What a sea anemone Kazal-like domain asks of an antibody

The target is a Kazal-like domain-containing protein from the starlet sea anemone, Nematostella vectensis. Kazal domains are small, cysteine-rich folds, best known as protease inhibitors.

Target sequence: MPITDSSSNSPCATKVCTSPPHSVCKPVGGVPKCVCPSSCPSFRAVKCGSDGVLYDNQCKMEQAACVKNMTITETPRKSCTG

The binder is an antibody Fv, with a heavy chain (HC) and a light chain (LC), each numbered sequentially from its first residue.

Starting binder: VH: EVQLVQSGAEVKKPGSSVKVSCKASGGTFSSLDLNWVRQAPGQGLEWMGGINLTEGTTNYAQKFQGRVTITADESTSTAYMELSSLRSEDTAVYFCARDVSTKDEFTYIWGQGTMVTVSS VL: QSVLTQPPSASGTPGLRVTISCSGSSSIIGSYYINWYQHLPGTAPKLLIHSNDNRPSGVPDRFSGSKSGTSASLAISGLQSEDEADYYCAASRFFIIFIVFGGGTKLTVL

Backbone model:
Amino acid sequence: MPITDSSSNSPCATKVCTSPPHSVCKPVGGVPKCVCPSSCPSFRAVKCGSDGVLYDNQCKMEQAACVKNMTITETPRKSCTG
Amino acid sequence: EVQLVQSGAEVKKPGSSVKVSCKASGGTFSSLDLNWVRQAPGQGLEWMGGINLTEGTTNYAQKFQGRVTITADESTSTAYMELSSLRSEDTAVYFCARDVSTKDEFTYIWGQGTMVTVSS
Amino acid sequence: QSVLTQPPSASGTPGLRVTISCSGSSSIIGSYYINWYQHLPGTAPKLLIHSNDNRPSGVPDRFSGSKSGTSASLAISGLQSEDEADYYCAASRFFIIFIVFGGGTKLTVL
Repeated sequence: MPITDSSSNSPCATKVCTSPPHSVCKPVGGVPKCVCPSSCPSFRAVKCGSDGVLYDNQCKMEQAACVKNMTITETPRKSCTG
Repeated sequence: EVQLVQSGAEVKKPGSSVKVSCKASGGTFSSLDLNWVRQAPGQGLEWMGGINLTEGTTNYAQKFQGRVTITADESTSTAYMELSSLRSEDTAVYFCARDVSTKDEFTYIWGQGTMVTVSS
Repeated sequence: QSVLTQPPSASGTPGLRVTISCSGSSSIIGSYYINWYQHLPGTAPKLLIHSNDNRPSGVPDRFSGSKSGTSASLAISGLQSEDEADYYCAASRFFIIFIVFGGGTKLTVL
């Protein structure tokens, strides 16, 4: 058994993150916490969010939904007219 | 061009384990994760689990929890899936798949598949 | 359950348009993006559409995807005999290691 592998005993083993949207569980000081991811792929495939913001890609829109702690869904591009 | 090459076909007895490898090669790219998906004869695609390639964290489908272990070795660009306590219903083609990002491109590529046959 | 439902088969006429549906609960379709995969048995699956409607380079523009409400759709215009294959929708998110596949649709080109 790997002595550094504690995935079965991880604080996150039974934690399901539902808020913020798209958050992931990370042990912080041994405590399960739902945190927002910090990086996305850099490809450009623009999405208009329901918050009126143009995002470079789907991943950036999901990241923003987490950081803003709100639901952001795709809307027609004209809703984000810049 | 990025490619995923999997280890060869295996014939296994019930109760044993199989470990399938998946090696990535070609150009400079980045990935978020790698997933394992199987297809039993006459069935659809079934997700087994995956691994975050940066942090090494894993998530497994509930059906396979306790029987599947997914690991990755970044020094060799190779991921592994081990399935234990094999049964005849585990006979399937096992695929690895990963997201691939380069410059302005994003895609999702699959390995060629590894046939695992479980028979007595 | 909260699985993605596809028709098990579909058929289309060369040169015309066919659509393949993918439906699920609002918790799945509304919260996840949809990918579409083409699968010729004996080969590796191929990504056709990611993030609901994005076509990677190398995929013909006659393939398109859309998502609305509790449903997603793959459309193939200018249907060709080589399009005869199995097609899968799949739901995922970028940061959660998780994929749900639809049951697949066998497309026949008549």

The site combines a loop running from Pro37 to Ala45, a helical patch around Gln58, Cys59, Glu62 and Gln63, and strand residues Val24, Lys26 and Lys47. It is a mix of greasy surface and scattered charge. In the starting model, LC Phe94 and Phe95 cover much of the loop and helix, while LC Asp53 pairs with target Lys47.

Every structure and every change in binding described here is computed; nothing was measured in a lab. Each design carries two swaps, so its result belongs to the pair.

1. The first design pairs HC D33S, in CDR-H1, with LC F95L, in CDR-L3. The model suggests that this leaves affinity for the target higher than before, so it becomes the current lead. HC position 33 has no steady target contact either way. LC Phe95 packs on Pro37, Ser39, Cys40, Cys59, Glu62 and Gln63; Leu95 keeps most of that, adds His22 and gains a backbone hydrogen bond to Glu62. Perhaps the smaller greasy side chain suits this mixed surface better.

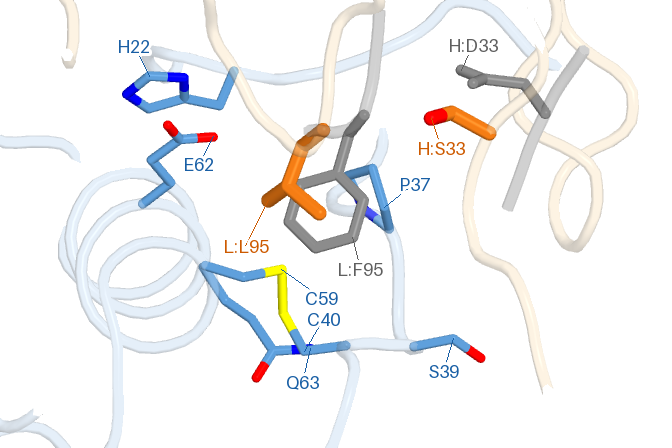
Close-up of LC F95L and HC D33S, with the old side chain gray, the new one orange, and target residues His22, Pro37, Ser39, Cys40, Cys59, Glu62 and Gln63 in blue. These views use one predicted model apiece and draw its polar contacts as dashes; the text counts only contacts that most of the models share.

2. Next come HC T58L, in CDR-H2, and LC F94G, in CDR-L3. Predicted binding to the target drops sharply, and the current lead stays. HC position 58 only brushes Asp5 and Ser6 after the swap. LC Phe94 packs on target Phe43, Gln58, Cys59 and Glu62; Gly94 keeps just the backbone hydrogen bond to Glu62. The likely cost is the lost greasy surface, though the whole pose also shifts.

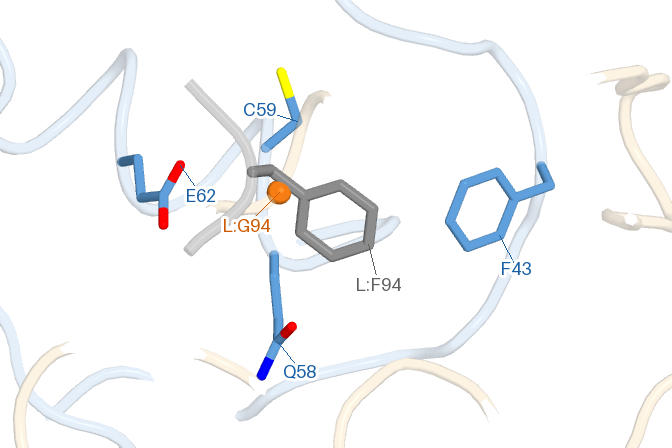
Close-up of LC F94G beside target residues Phe43, Gln58, Cys59 and Glu62.

3. This design joins HC E55G, in CDR-H2, to LC F94Y. For this variant, the predicted strength of binding shrinks by a large margin, and the lead is unchanged. HC Glu55 forms a salt bridge with target Lys26, packs on Pro37 and hydrogen-bonds to the backbone of Ser38; Gly55 holds nothing steadily. LC Tyr94 still packs on Phe43, Gln58 and Cys59 and picks up Pro41. Losing the negative charge opposite Lys26 is a plausible cause, but the pair can't be separated.

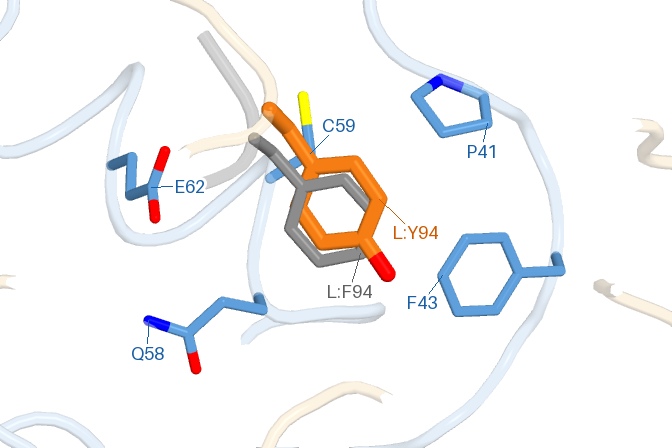
Close-up of LC F94Y beside target residues Pro41, Phe43, Gln58, Cys59 and Glu62.

4. Here HC L32V, in CDR-H1, meets LC Y33N, in CDR-L1. Computed against the current lead, the outcome is flat for binding, so nothing is carried forward. HC Val32 packs on target Pro41 just as Leu32 does. LC Asn33 keeps its packing on Gln58 and adds hydrogen bonds to Lys47 and Gln58, while neighboring LC Asp53 loses its salt bridge with Lys47. One polar contact may simply be standing in for another.

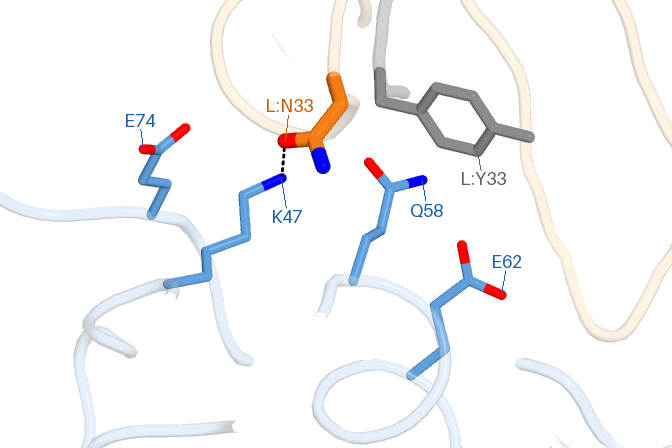
Close-up of LC Y33N beside target residues Lys47, Gln58, Glu62 and Glu74.

5. The swaps are HC T102N, in CDR-H3, and LC R93A, in CDR-L3. Variant T102N plus R93A has a predicted affinity increased relative to the current lead, and it takes over that role. The contacts don't explain why. HC Asn102 makes only passing contact with target Ser42 and Phe43, and LC position 93 grazes His22 and Glu62 with either residue. Elsewhere, HC Leu32 gains packing on Ser39 and LC Phe94 on Pro41, but HC Glu55 loses its hold on Pro37 and Ser38.

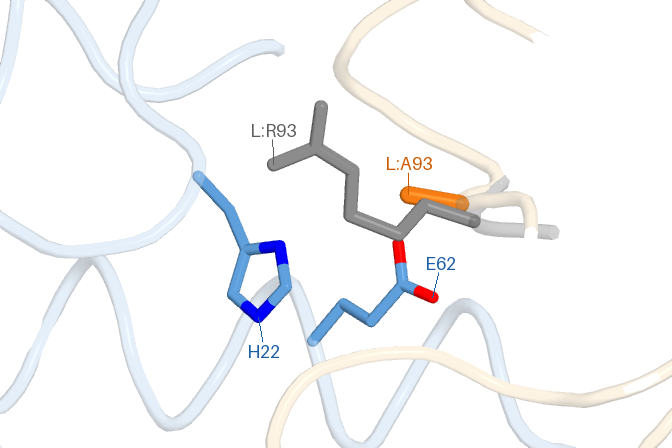
Close-up of LC R93A beside target residues His22 and Glu62.

6. HC L32Y, in CDR-H1, is combined with LC S31R, in CDR-L1. The model suggests that the pair leaves affinity higher than before, and this design becomes the current lead. HC Leu32 packs on target Ser39, Cys40 and Pro41. Tyr32 keeps all three and adds a side-chain hydrogen bond to the backbone of Ser39, so a side chain both greasy and polar may suit this spot. LC Arg31 lies loosely near Thr18 and His22, and its neighbor LC Tyr32 now packs on His22.

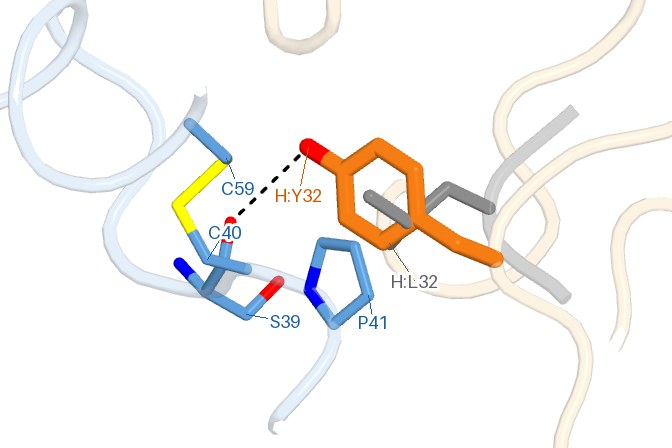
Close-up of HC L32Y beside target residues Ser39, Cys40, Pro41 and Cys59.

7. HC Y32V comes with LC F98Y, at the end of CDR-L3. Predicted binding falls relative to the current lead, which stands. HC Val32 packs only on target Pro41, giving up Ser39, Cys40 and the hydrogen bond. LC Tyr98 gains packing on Pro2, where Phe98 has no steady contact. The smaller, nonpolar valine probably can't replace what tyrosine does on this loop.

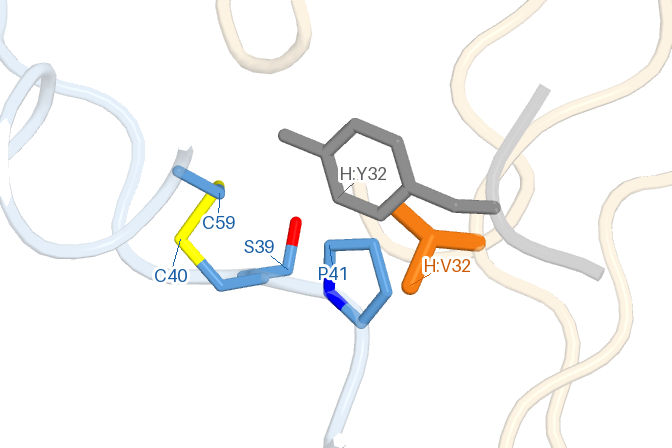
Close-up of HC Y32V beside target residues Ser39, Cys40, Pro41 and Cys59.

8. This time the swaps are HC F106W, in CDR-H3, and LC F94Q. Computed against the lead, the outcome is strongly negative for binding, and the lead is kept. HC Trp106 packs on target Phe43, as Phe106 does. LC Gln94 still touches Phe43, Gln58 and Cys59 and even gains a hydrogen bond to the backbone of Cys59, but it loses Pro41. A polar side chain may be a poor trade on this greasy patch; the pose shifts too.

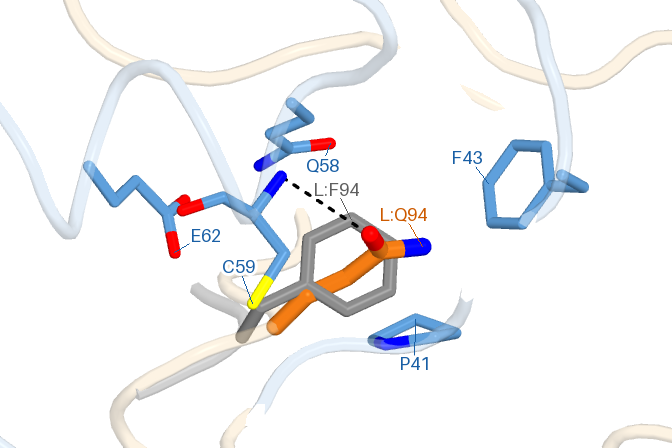
Close-up of LC F94Q beside target residues Pro41, Phe43, Gln58, Cys59 and Glu62.

9. Both swaps are in the light chain: Y32F, in CDR-L1, and I96P, in CDR-L3. Variant Y32F plus I96P has a predicted affinity decreased relative to the lead, which carries on. LC Tyr32 packs on target His22, and LC Ile96 packs on His22 and Val24. Neither replacement holds a steady contact, so the weaker score fits a loss of cover over His22.

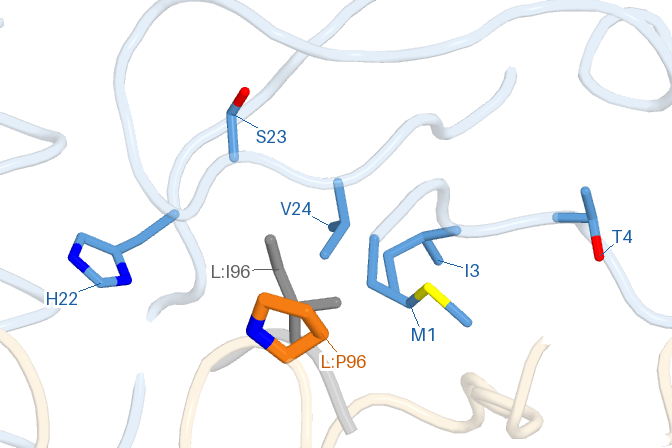
Close-up of LC I96P beside target residues Met1, Ile3, Thr4, His22, Ser23 and Val24.

10. HC N102I, in CDR-H3, joins LC L95R, in CDR-L3. For this variant, the predicted strength of binding shrinks greatly, and the lead holds its place. HC Ile102 loses the light touch on target Ser42 and Phe43. LC Leu95 packs on His22, Pro37, Glu62 and Gln63, whereas Arg95 keeps only Pro37. A long, charged side chain seems ill-suited here, even with the negative charge of Glu62 nearby.

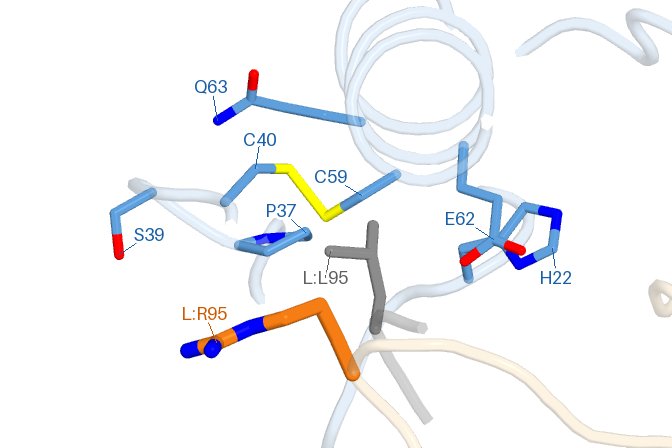
Close-up of LC L95R beside target residues His22, Pro37, Ser39, Cys40, Cys59, Glu62 and Gln63.

11. LC Y33F, in CDR-L1, is paired with LC D53G, in CDR-L2. Predicted binding stays level, and the lead is retained. LC Phe33 packs on target Gln58 exactly as Tyr33 does. LC Asp53 has a salt bridge with Lys47 but also sits near the like charge of Glu74; Gly53 merely skims Lys47. Losing an attraction and a repulsion together may roughly cancel out.

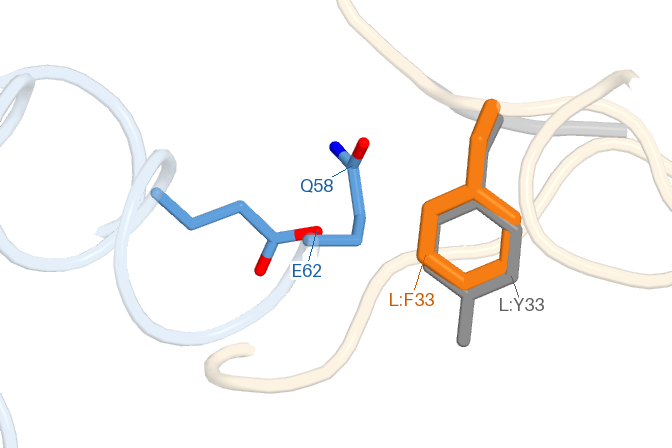
Close-up of LC Y33F beside target residues Gln58 and Glu62.

12. The next design has HC E55Q, in CDR-H2, and LC L95V, in CDR-L3. The model suggests that it leaves affinity far lower than before, so the lead remains. HC Gln55 still packs on target Lys26 and Pro37 and gains a backbone hydrogen bond to Lys26, but the salt bridge is gone. LC Val95 keeps Pro37 and the backbone bond to Glu62 while losing packing on His22, Glu62 and Gln63. Missing charge and missing bulk could each contribute.

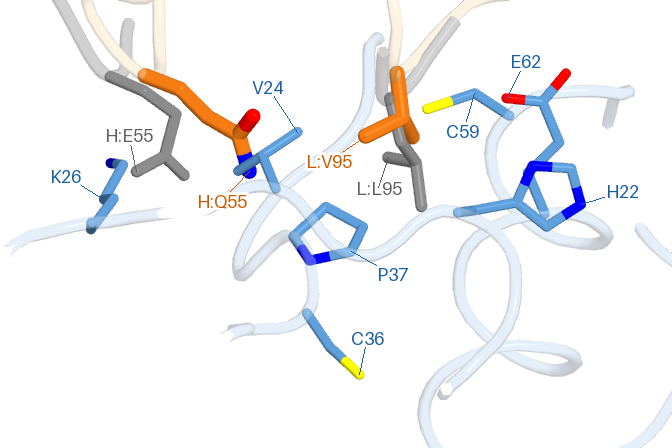
Close-up of LC L95V and HC E55Q beside target residues His22, Val24, Lys26, Cys36, Pro37, Cys59 and Glu62.

13. HC T58G, in CDR-H2, is set beside LC Y33S, in CDR-L1. Variant T58G plus Y33S has a predicted affinity matched to the lead, which is not replaced. HC Gly58 gives up a faint touch on target Thr4, Asp5 and Ser6. LC Ser33 swaps packing on Gln58 for hydrogen bonds to Gln58 and Glu74, while LC Asp53 again loses its salt bridge with Lys47. Polar gains plausibly offset the losses.

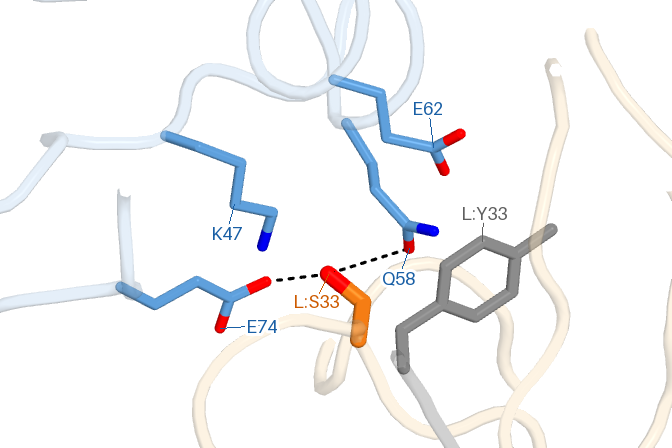
Close-up of LC Y33S beside target residues Lys47, Gln58, Glu62 and Glu74.

14. HC Y32K, in CDR-H1, arrives with LC Y33L, in CDR-L1. Computed against the current lead, the outcome is heavily negative for binding, and the lead survives. HC Lys32 still packs on target Cys40 and Pro41 but loses Ser39 and the hydrogen bond to its backbone. LC Leu33 keeps its packing on Gln58. A flexible charged chain is probably a weak substitute for an aromatic one here.

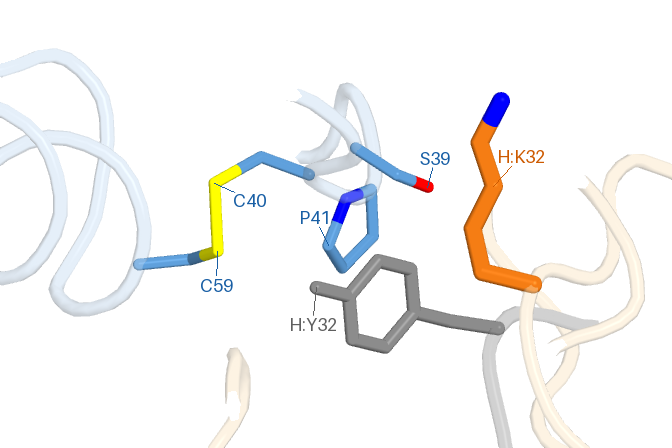
Close-up of HC Y32K beside target residues Ser39, Cys40, Pro41 and Cys59.

15. The pair is HC Y32F and LC L95I. For this variant, the predicted strength of binding shrinks, and the lead is kept. HC Phe32 packs on target Pro41 and Cys59 but has no hydrogen bond to Ser39, as expected without tyrosine's hydroxyl group. LC Ile95 keeps every contact of Leu95 and adds Cys59, so the listed contacts point more toward the heavy-chain swap, without proving it.

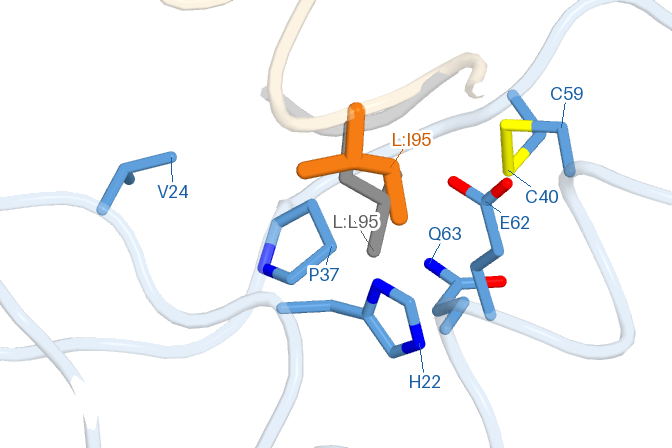
Close-up of LC L95I beside target residues His22, Val24, Pro37, Cys40, Cys59, Glu62 and Gln63.

16. Two neighbors in CDR-L3 change together: LC F94I and LC L95V. Predicted binding drops steeply, and the lead stays put. LC Ile94 packs on the same target residues as Phe94, namely Pro41, Phe43, Gln58 and Cys59, but the backbone hydrogen bond to Glu62 disappears. LC Val95 loses His22 and Gln63. Less side-chain bulk at both positions may loosen the fit, and the pose shifts.

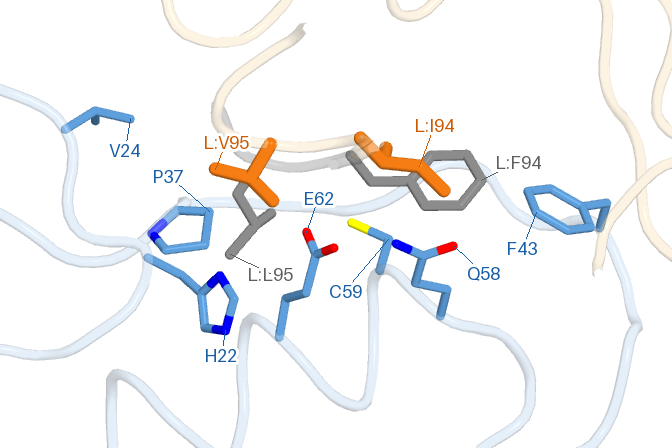
Close-up of LC L95V and LC F94I beside target residues His22, Val24, Pro37, Phe43, Gln58, Cys59 and Glu62.

17. HC E55D, in CDR-H2, is combined with LC F98Y, in CDR-L3. The model suggests that the pair leaves affinity much lower than before, so the lead is not displaced. HC Asp55 keeps the salt bridge with target Lys26 but loses Pro37, consistent with its shorter side chain. LC Tyr98 finds no steady contact. Charge alone, then, does not seem to be enough at HC position 55.

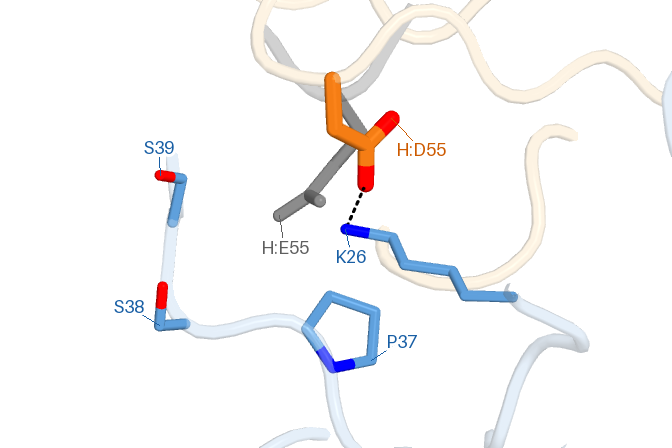
Close-up of HC E55D beside target residues Lys26, Pro37, Ser38 and Ser39.

The overall best is the design from paragraph 6, with HC L32Y, D33S and T102N and LC S31R, R93A and F95L. It is predicted to bind far better than the starting binder, and the model is confident in its interface.

Final binder: VH: EVQLVQSGAEVKKPGSSVKVSCKASGGTFSSYSLNWVRQAPGQGLEWMGGINLTEGTTNYAQKFQGRVTITADESTSTAYMELSSLRSEDTAVYFCARDVSNKDEFTYIWGQGTMVTVSS VL: QSVLTQPPSASGTPGLRVTISCSGSSSIIGRYYINWYQHLPGTAPKLLIHSNDNRPSGVPDRFSGSKSGTSASLAISGLQSEDEADYYCAASAFLIIFIVFGGGTKLTVL

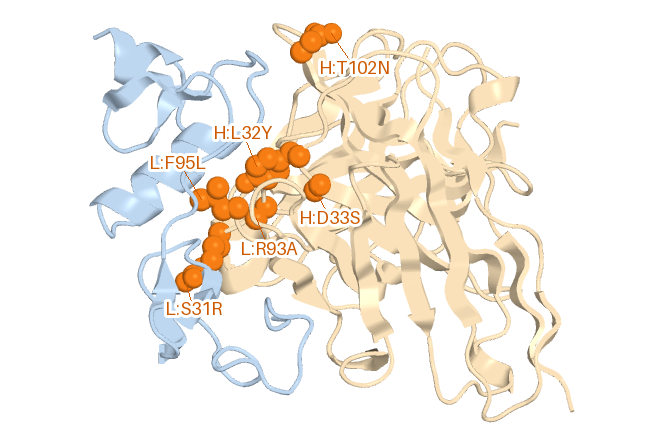
The whole final complex, with the target pale blue, the binder pale orange, and the side chains that differ from the start shown as orange spheres.

What does this target want from a binder? The predictions favor a greasy CDR-L3 centered on LC Phe94 and Leu95. Every replacement tried at Phe94 (Gly, Tyr, Gln, Ile) sits in a much weaker design, though always with a second swap. At position 95, leucine looks best: Val and Arg appear only in far weaker designs, and Ile in a weaker one. LC Ile96 and Tyr32 appear to help by covering target His22.

On the heavy chain, position 32 favors tyrosine, which packs on the Ser39 to Pro41 loop and hydrogen-bonds to it; Val, Phe and Lys all come with losses against it. Position 55 favors glutamate, with both the charge to meet Lys26 and the length to reach Pro37. Gly, Gln and Asp each coincide with a large drop.

LC position 33 is forgiving, with Asn, Phe and Ser all in designs that hold level; Leu was seen only beside a damaging partner or as part of one, so it stays unresolved. LC Asp53 also looks dispensable. The predictions advise against charge at LC 95 or HC 32, and against trimming LC 94 or HC 55. Since no swap was tested alone, these are leanings, not rules.